# Editing a minibinder against MraZ

The starting design was an 87-residue helical minibinder against the transcriptional regulator MraZ from Alphaproteobacteria. All structures and binding effects described here came from a structure prediction model, not from laboratory measurement.

Target sequence: MFLSTTINGVDAKGRVSVPAGFRAVVKNDPEEKIYVWPSFEGGYLEGGGQALLDRYLALLEEMDPYDDARAAFEQTIFGDTRGLAFDGTGRVTLPKDLIELAGLDGKAAFVGLGSRFEIWNPERLAERKANARSFARDNKKSLKLPPRPGGGA

Starting binder: MNEEMRKLAEEAIEALENKDYKKAKKIADEFKEALQKSNLQMFEAMDGGFVDELWWELQFVIDDIFMAKEKEKPKLIKKAKELLEQL

The two are predicted to dock like this:
Amino acid sequence: MFLSTTINGVDAKGRVSVPAGFRAVVKNDPEEKIYVWPSFEGGYLEGGGQALLDRYLALLEEMDPYDDARAAFEQTIFGDTRGLAFDGTGRVTLPKDLIELAGLDGKAAFVGLGSRFEIWNPERLAERKANARSFARDNKKSLKLPPRPGGGA
Amino acid sequence: MNEEMRKLAEEAIEALENKDYKKAKKIADEFKEALQKSNLQMFEAMDGGFVDELWWELQFVIDDIFMAKEKEKPKLIKKAKELLEQL
Repeated sequence: MFLSTTINGVDAKGRVSVPAGFRAVVKNDPEEKIYVWPSFEGGYLEGGGQALLDRYLALLEEMDPYDDARAAFEQTIFGDTRGLAFDGTGRVTLPKDLIELAGLDGKAAFVGLGSRFEIWNPERLAERKANARSFARDNKKSLKLPPRPGGGA
Repeated sequence: MNEEMRKLAEEAIEALENKDYKKAKKIADEFKEALQKSNLQMFEAMDGGFVDELWWELQFVIDDIFMAKEKEKPKLIKKAKELLEQL
């Protein structure tokens, strides 16, 4: 699983060390790559390994082939995805357009989220976390667990 | 924090000079992890601080030494030492 937050520098060529724990998740993949694309919300990157892409493909195959949402996911996840290979020291080169879309300015925060990860400008990530903490504090008495789905695993 | 990172960088560079690449890789990974920990700690303090960018440049130069042809390594080792002197 992709776990924890790590902040690494990004050099002028767009190179960045990928956290060792993230590299371990994809170590045994056929191509040993991470796959990265612009978030639908904008302002950060989303990513994962081959297992994540395989899961998304399987989910999309269960959708109506003429559903506009399916077409949008296919274009953005598969059409915009960049497969990034590691060099011998565990660095990838982020394409310049992805650096600009995420607003990376010499630093990148890798945020593990289990089956996937995100790449953030650290200052934007700090703002997101501060806003979420403020929202949770203001709403803590209304917090409820979602209903559990019926049935199996 | 800077003292631990400096010691690790010095030891990694020394191992690279001695062409002990297995030892150098282990120490370089420890240096990278120490640098990541320091930056995360400064980030989590919410004071907007990050380590000096020369630490990131040094870390990238050390990685470049591993990737370089043997004849190119002395120049990169010299660059790494010069960066460390600025820190």

The binder lay mainly against the target's strands. From helix 2, K32 hydrogen-bonded to the backbone of target T89, Q36 hydrogen-bonded to N8, and L40 touched T5. Binder F43 and the loop residue F50 both met target I7 and P122. From helix 3, W56 covered target N8 and G9, F60 lay across G9 to D11, R15, V16 and R91, and D63 touched T89 and R91. Binder D64 formed salt bridges with target R15 and R91, while M67 rested on the D87 to T89 loop.

Each step edited the template, meaning the best design so far, and was compared with it.

## Step 1: D63->R

D63->R, in helix 3, sharply reduced predicted binding. Aspartate had sat against target T89 and R91, whereas the arginine variant could not be placed reliably. A long, positive side chain probably suited neither the space nor the charge beside R91.

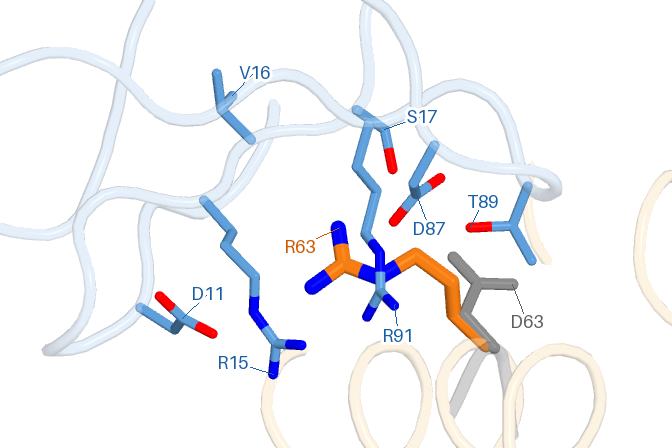
D63->R laid onto the earlier pose near target R15, T89 and R91, with the old side chain gray, the new one orange and target residues blue. Each close-up shows one of several predicted models, with close polar atoms joined by dashes; the text goes by what most predictions agree on, which may be fewer bonds.

## Step 2: F60->A

With F60->A, the modelled interface deteriorated. The helix 3 ring had spanned target G9, V10, D11, R15, V16 and R91, but alanine only grazed R91. Binder N39 picked up target I7, which apparently did not make up for the uncovered surface.

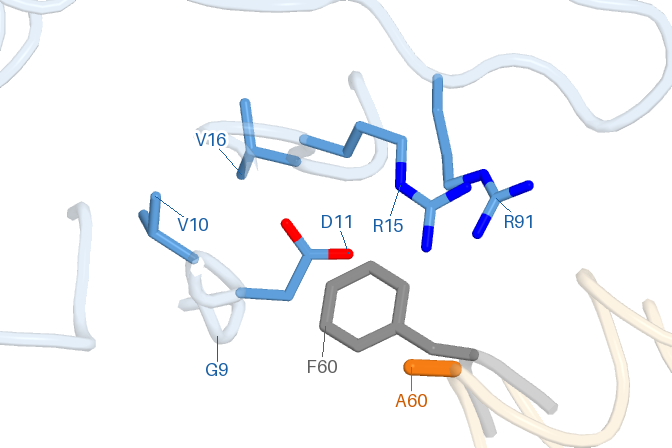
F60->A beside target G9 to D11, R15, V16 and R91.

## Step 3: L40->M

L40->M, in helix 2, left predicted binding essentially unchanged. Leucine had touched target T5, and the longer methionine also reached T6 and I7. The wider contact brought no evident benefit, so the template kept leucine.

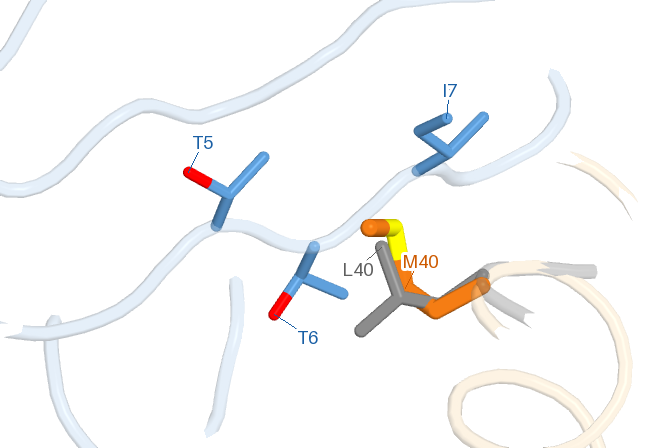
L40->M beside target T5, T6 and I7.

## Step 4: D63->A

D63->A was expected to enhance affinity, and it entered the template. Alanine kept the contact with target T89 and gave up R91. A small, neutral group may have fitted better here, sparing the cost of stripping water from a carboxylate.

Elsewhere, binder K32 moved its hydrogen bond from target T89 to S17, coming close to the positive R23. Binder N39 gained target I7, while F50 lost P122 and M67 lost G88.

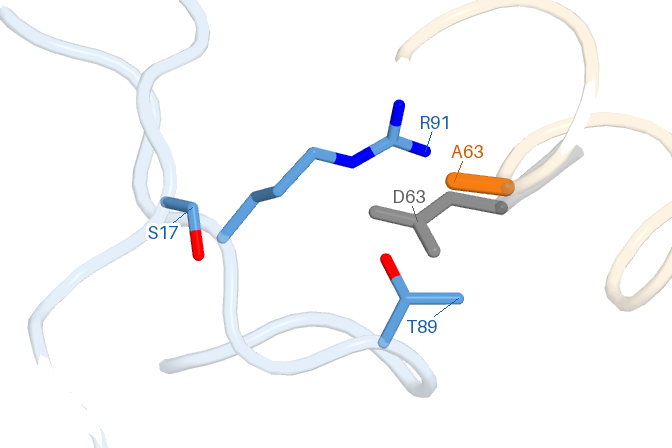
D63->A with target S17, T89 and R91.

## Step 5: K32->L

The modelled interface improved with K32->L, in helix 2. Leucine only brushed target S17, giving up lysine's hydrogen bond, but it also removed the positive charge near target R23. Relief of that repulsion plausibly outweighed the lost bond. Binder M67 traded target D87 for G88, and F60 lost its packing against R91. The template now carried K32->L/D63->A.

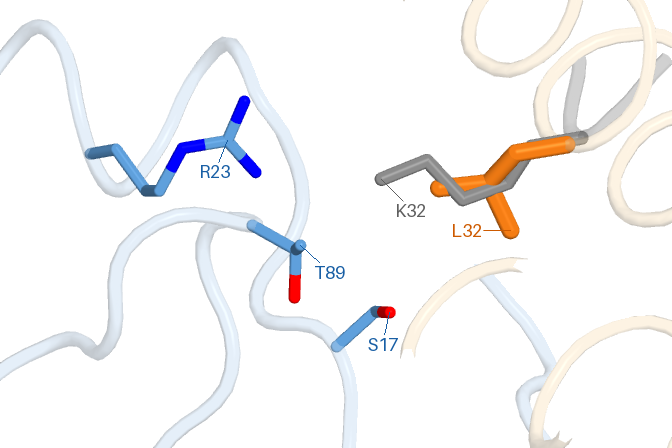
K32->L with target S17, R23 and T89.

## Step 6: F50->M

F50->M, in the loop before helix 3, ranked lower than the template. Phenylalanine had lain against target I7, N8 and K107, and methionine kept I7 and K107 while exchanging N8 for P122. A flexible chain may have filled the site less well than a flat ring.

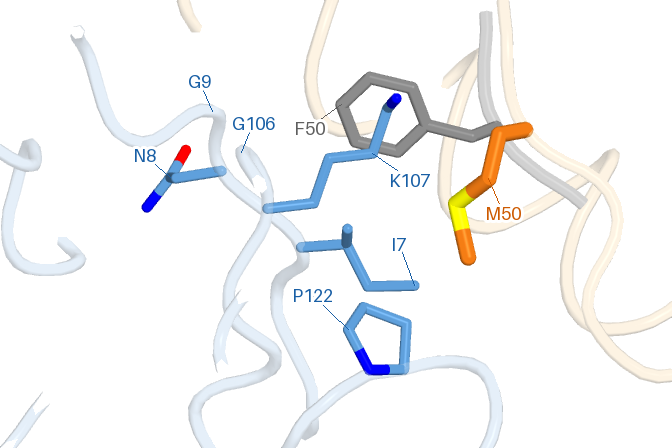
F50->M among target I7, N8, K107 and P122.

## Step 7: L35->A

Predicted binding was reduced by L35->A. Neither side chain at this helix 2 position touched the target consistently, so direct contacts did not explain the result. Leucine may have supported the binder's own packing. Other contacts did shift: binder F43 lost target P122, F50 exchanged N8 for P122, and N39 gained a hydrogen bond to the I7 backbone.

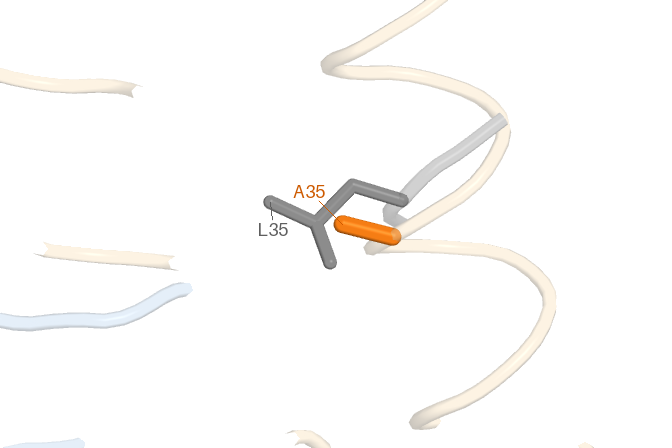
L35->A, with no target residue close enough to be drawn.

## Step 8: W56->Y

W56->Y, in helix 3, was expected to reduce affinity substantially. Tryptophan had covered target N8 and G9, while tyrosine touched G9 and K107. Binder F50 also left N8 and picked up P122 and E123. Glycine leaves a strand's backbone exposed, and the broader indole probably covered this stretch better.

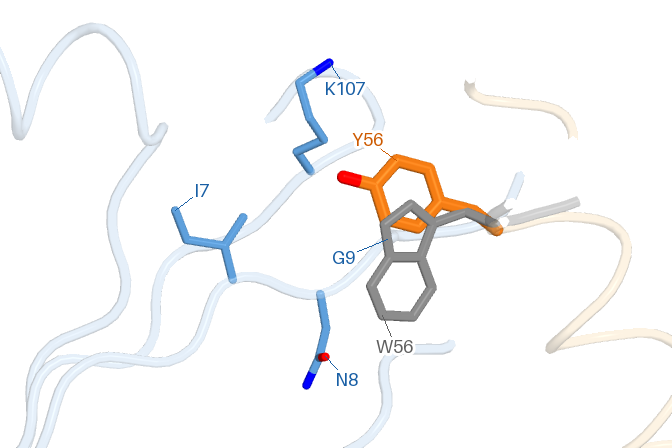
W56->Y beside target I7, N8, G9 and K107.

## Step 9: F60->N

The modelled interface deteriorated badly with F60->N. In this template the ring had rested on target G9, V10 and D11, whereas asparagine made only glancing contact with D11 and R91. Although able to form hydrogen bonds, it seemed too small to span the site.

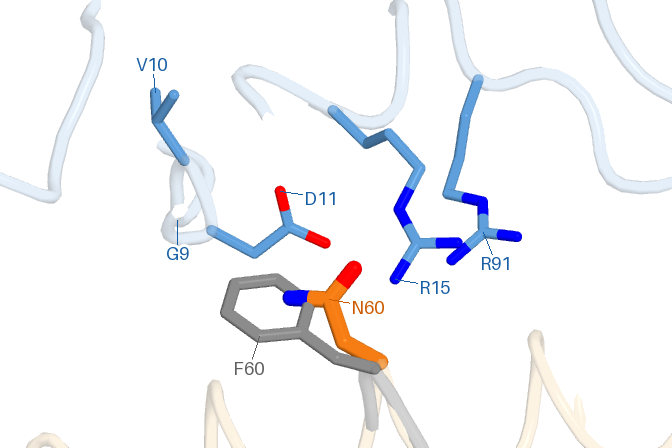
F60->N near target G9, V10, D11 and R91.

## Step 10: A63->K

A63->K ranked far lower. Alanine had sat against target T89, but lysine left the model without a dependable binding arrangement. As in step 1, crowding and repulsion from target R91 were likely causes.

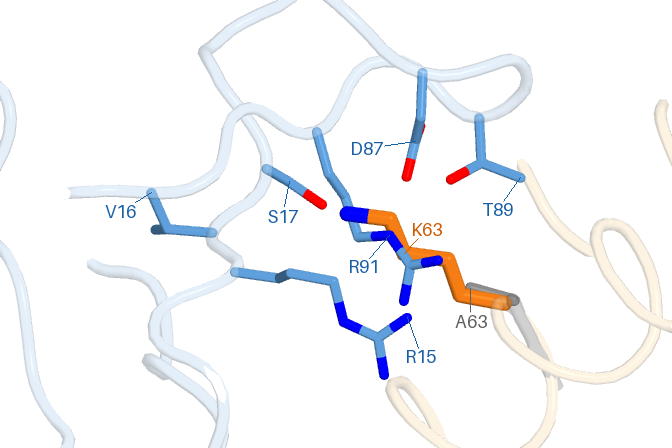
A63->K laid onto the earlier pose near target R15, T89 and R91.

## Step 11: A63->R

A63->R also greatly reduced predicted binding. With arginine in place of the small contact to target T89, the pose again became uncertain. The result matched step 1, suggesting that arginine itself was the problem there, more than the loss of aspartate.

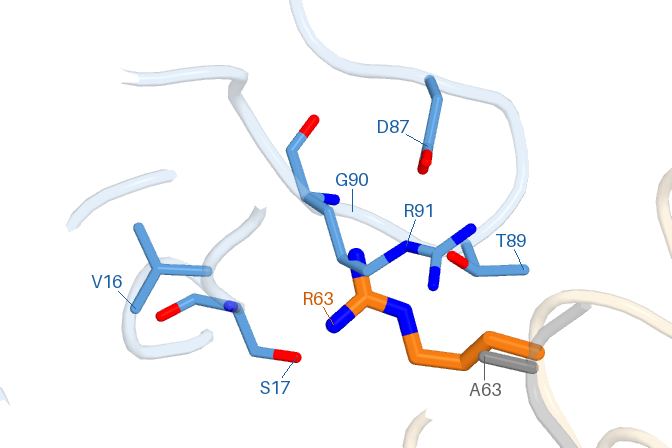
A63->R laid onto the earlier pose near target D87, T89 and R91.

## Step 12: F50->A

A large drop in affinity was expected from F50->A. The ring's contacts with target I7, N8 and K107 shrank to a faint touch on K107. A methyl group presumably could not reach across from the binder's loop.

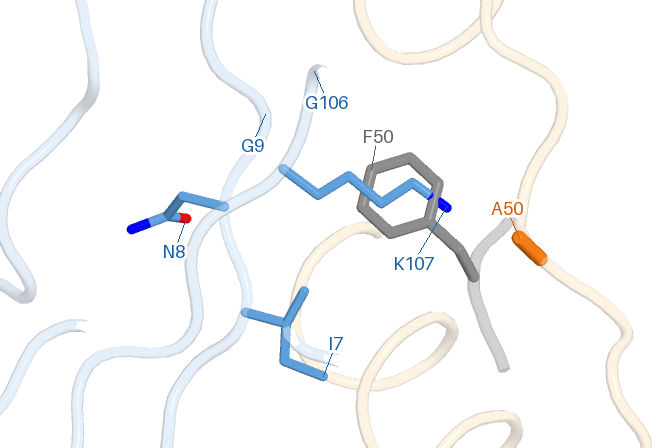
F50->A near target I7, N8 and K107.

## Step 13: M67->F

With M67->F, in helix 3, the design ranked lower. Methionine had touched target G88 and T89, and phenylalanine kept both and added D87. The contacts gave no clear explanation, though a rigid ring may have adapted less well to this polar loop.

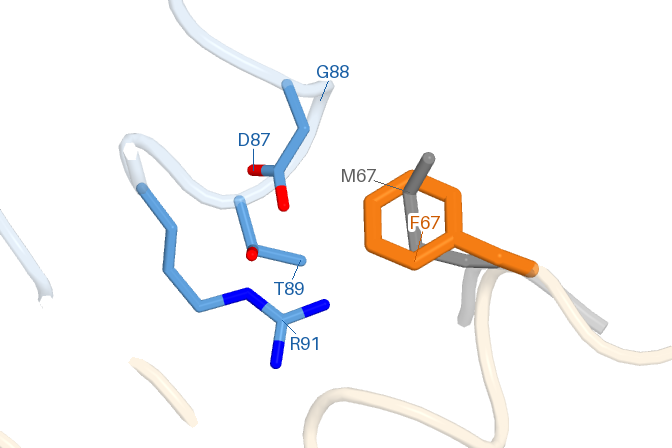
M67->F beside target D87, G88, T89 and R91.

## Step 14: D64->E

D64->E, in helix 3, severely reduced predicted binding. Aspartate had formed salt bridges with target R15 and R91, but the glutamate variant had no trustworthy pose. Because the charge was the same, the extra methylene probably misplaced the carboxylate.

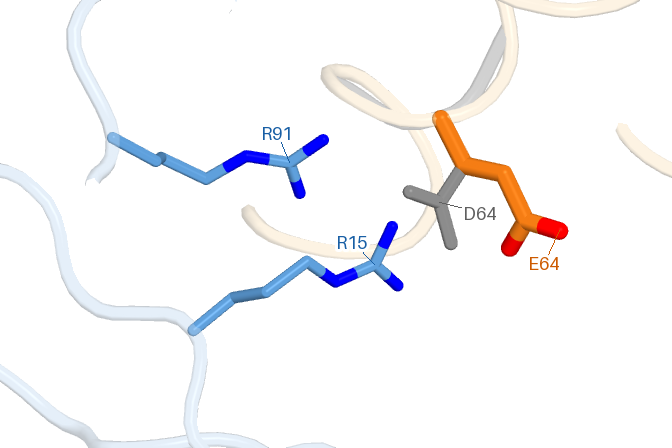
D64->E laid onto the earlier pose beside target R15 and R91.

## Step 15: F50->Y

The modelled interface deteriorated markedly after F50->Y. Tyrosine kept target K107 but lost I7 and N8. Its hydroxyl may have been hard to accommodate near the nonpolar I7, displacing the ring.

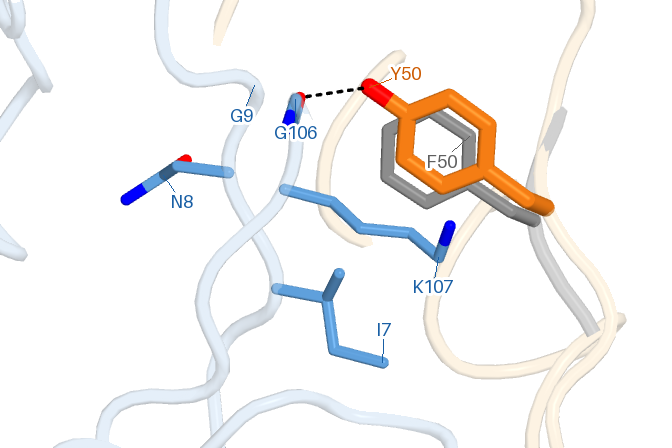
F50->Y near target I7, N8 and K107.

## Step 16: E53->A

E53->A, in helix 3, was expected to reduce affinity. Glutamate had only skimmed target K107, and alanine made no lasting contact. Losing a charge attraction to that lysine could explain the decline, which came despite gains elsewhere: binder N39 hydrogen-bonded to the target I7 backbone, F60 regained R91, and M67 regained D87.

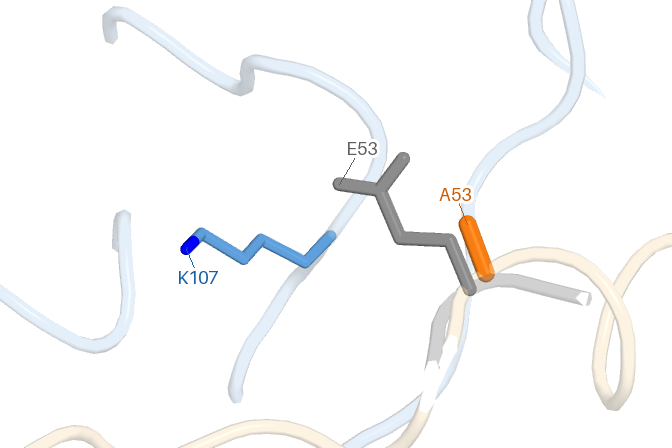
E53->A near target K107.

## Step 17: F60->H

Predicted binding improved with F60->H. Where phenylalanine had lain on target G9, V10 and D11, histidine packed against D11 and R15 and hydrogen-bonded to the backbones of G9 and R15. It also bonded to R91 through both its side chain and its backbone. Imidazole seemed to combine a ring's coverage, which alanine and asparagine lacked, with polar atoms suited to the site.

Binder Q59 gained a hydrogen bond to target S17, W56 reached I7 and A63 reached R91, while F50 lost N8. The template became K32->L/F60->H/D63->A.

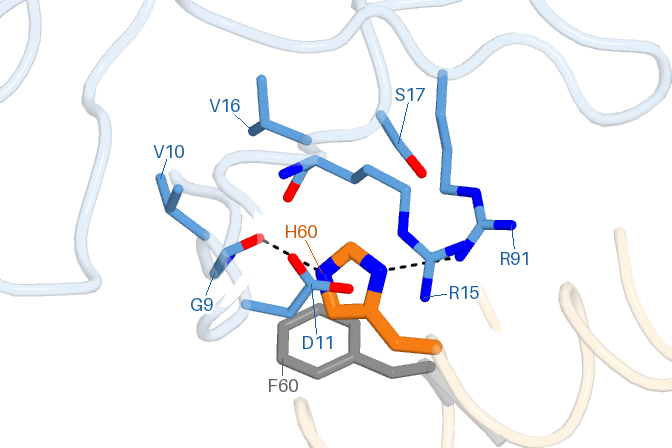
F60->H among target G9, D11, R15, S17 and R91.

## Step 18: F50->R

F50->R ranked far below the new template. Phenylalanine had touched target I7 and K107, but arginine held no stable contact, and binder F43 lost target L125. A positive group was probably a poor match for both the nonpolar I7 and the positive K107.

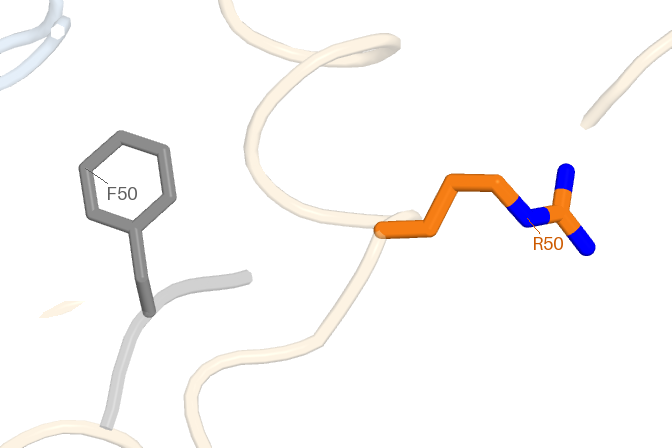
F50->R, with the old binder laid onto the new pose and no target residue close enough to be drawn.

## Step 19: F50->I

With F50->I, predicted binding fell steeply. Isoleucine kept target K107 but lost I7. Being hydrophobic was apparently not enough, as the shorter, branched side chain lacked the ring's reach.

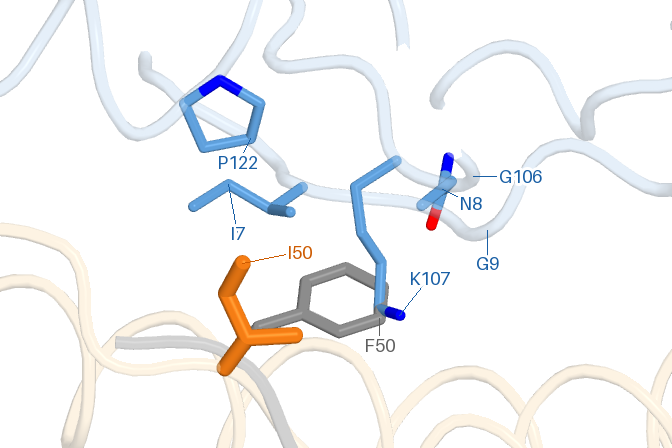
F50->I near target I7, K107 and P122.

## The final design

The best design, from step 17, carried K32->L/F60->H/D63->A. It ranked far higher than the start, and its interface was predicted with confidence.

Final binder: MNEEMRKLAEEAIEALENKDYKKAKKIADEFLEALQKSNLQMFEAMDGGFVDELWWELQHVIADIFMAKEKEKPKLIKKAKELLEQL

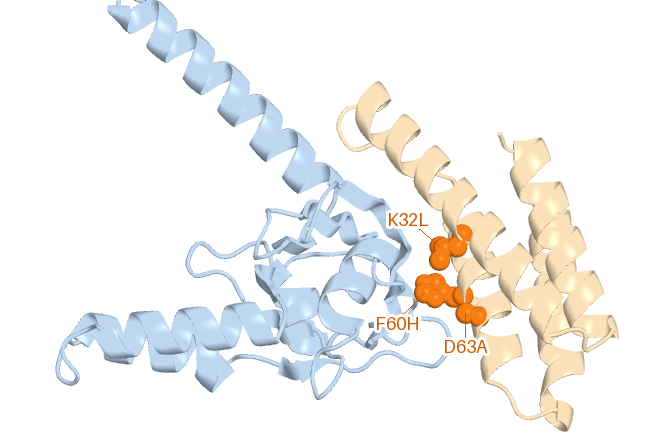
The final complex, with the target pale blue, the binder pale orange and the side chains that differ from the start as orange spheres.

## What MraZ wants from a binder

The predictions favored broad nonpolar side chains along target I7 to G9. Binder W56 outperformed tyrosine, and F50 outperformed every replacement tried. Methionine, the only one to keep I7, cost the least. Binder F43 covered target I7, P122, L125 and A126, while Q36 and N39 also met this strand, though none of these was edited.

Around target R15 and R91, the predictions favored a close polar fit: a hydrogen-bonding histidine ring at binder position 60, a small alanine at 63, and aspartate at 64, where even glutamate fared badly. Methionine at 67 suited the target's D87 to T89 loop better than phenylalanine.

The modelled results argued against positive binder side chains near the target's own positive charges: at 63 beside R91, at 50 beside K107, and at 32 near R23, where leucine did better. They also argued against trimming binder L35 or E53 to alanine, although these had little or no direct contact. Touching more of the target, as at binder positions 40 and 67, did not by itself improve predicted binding.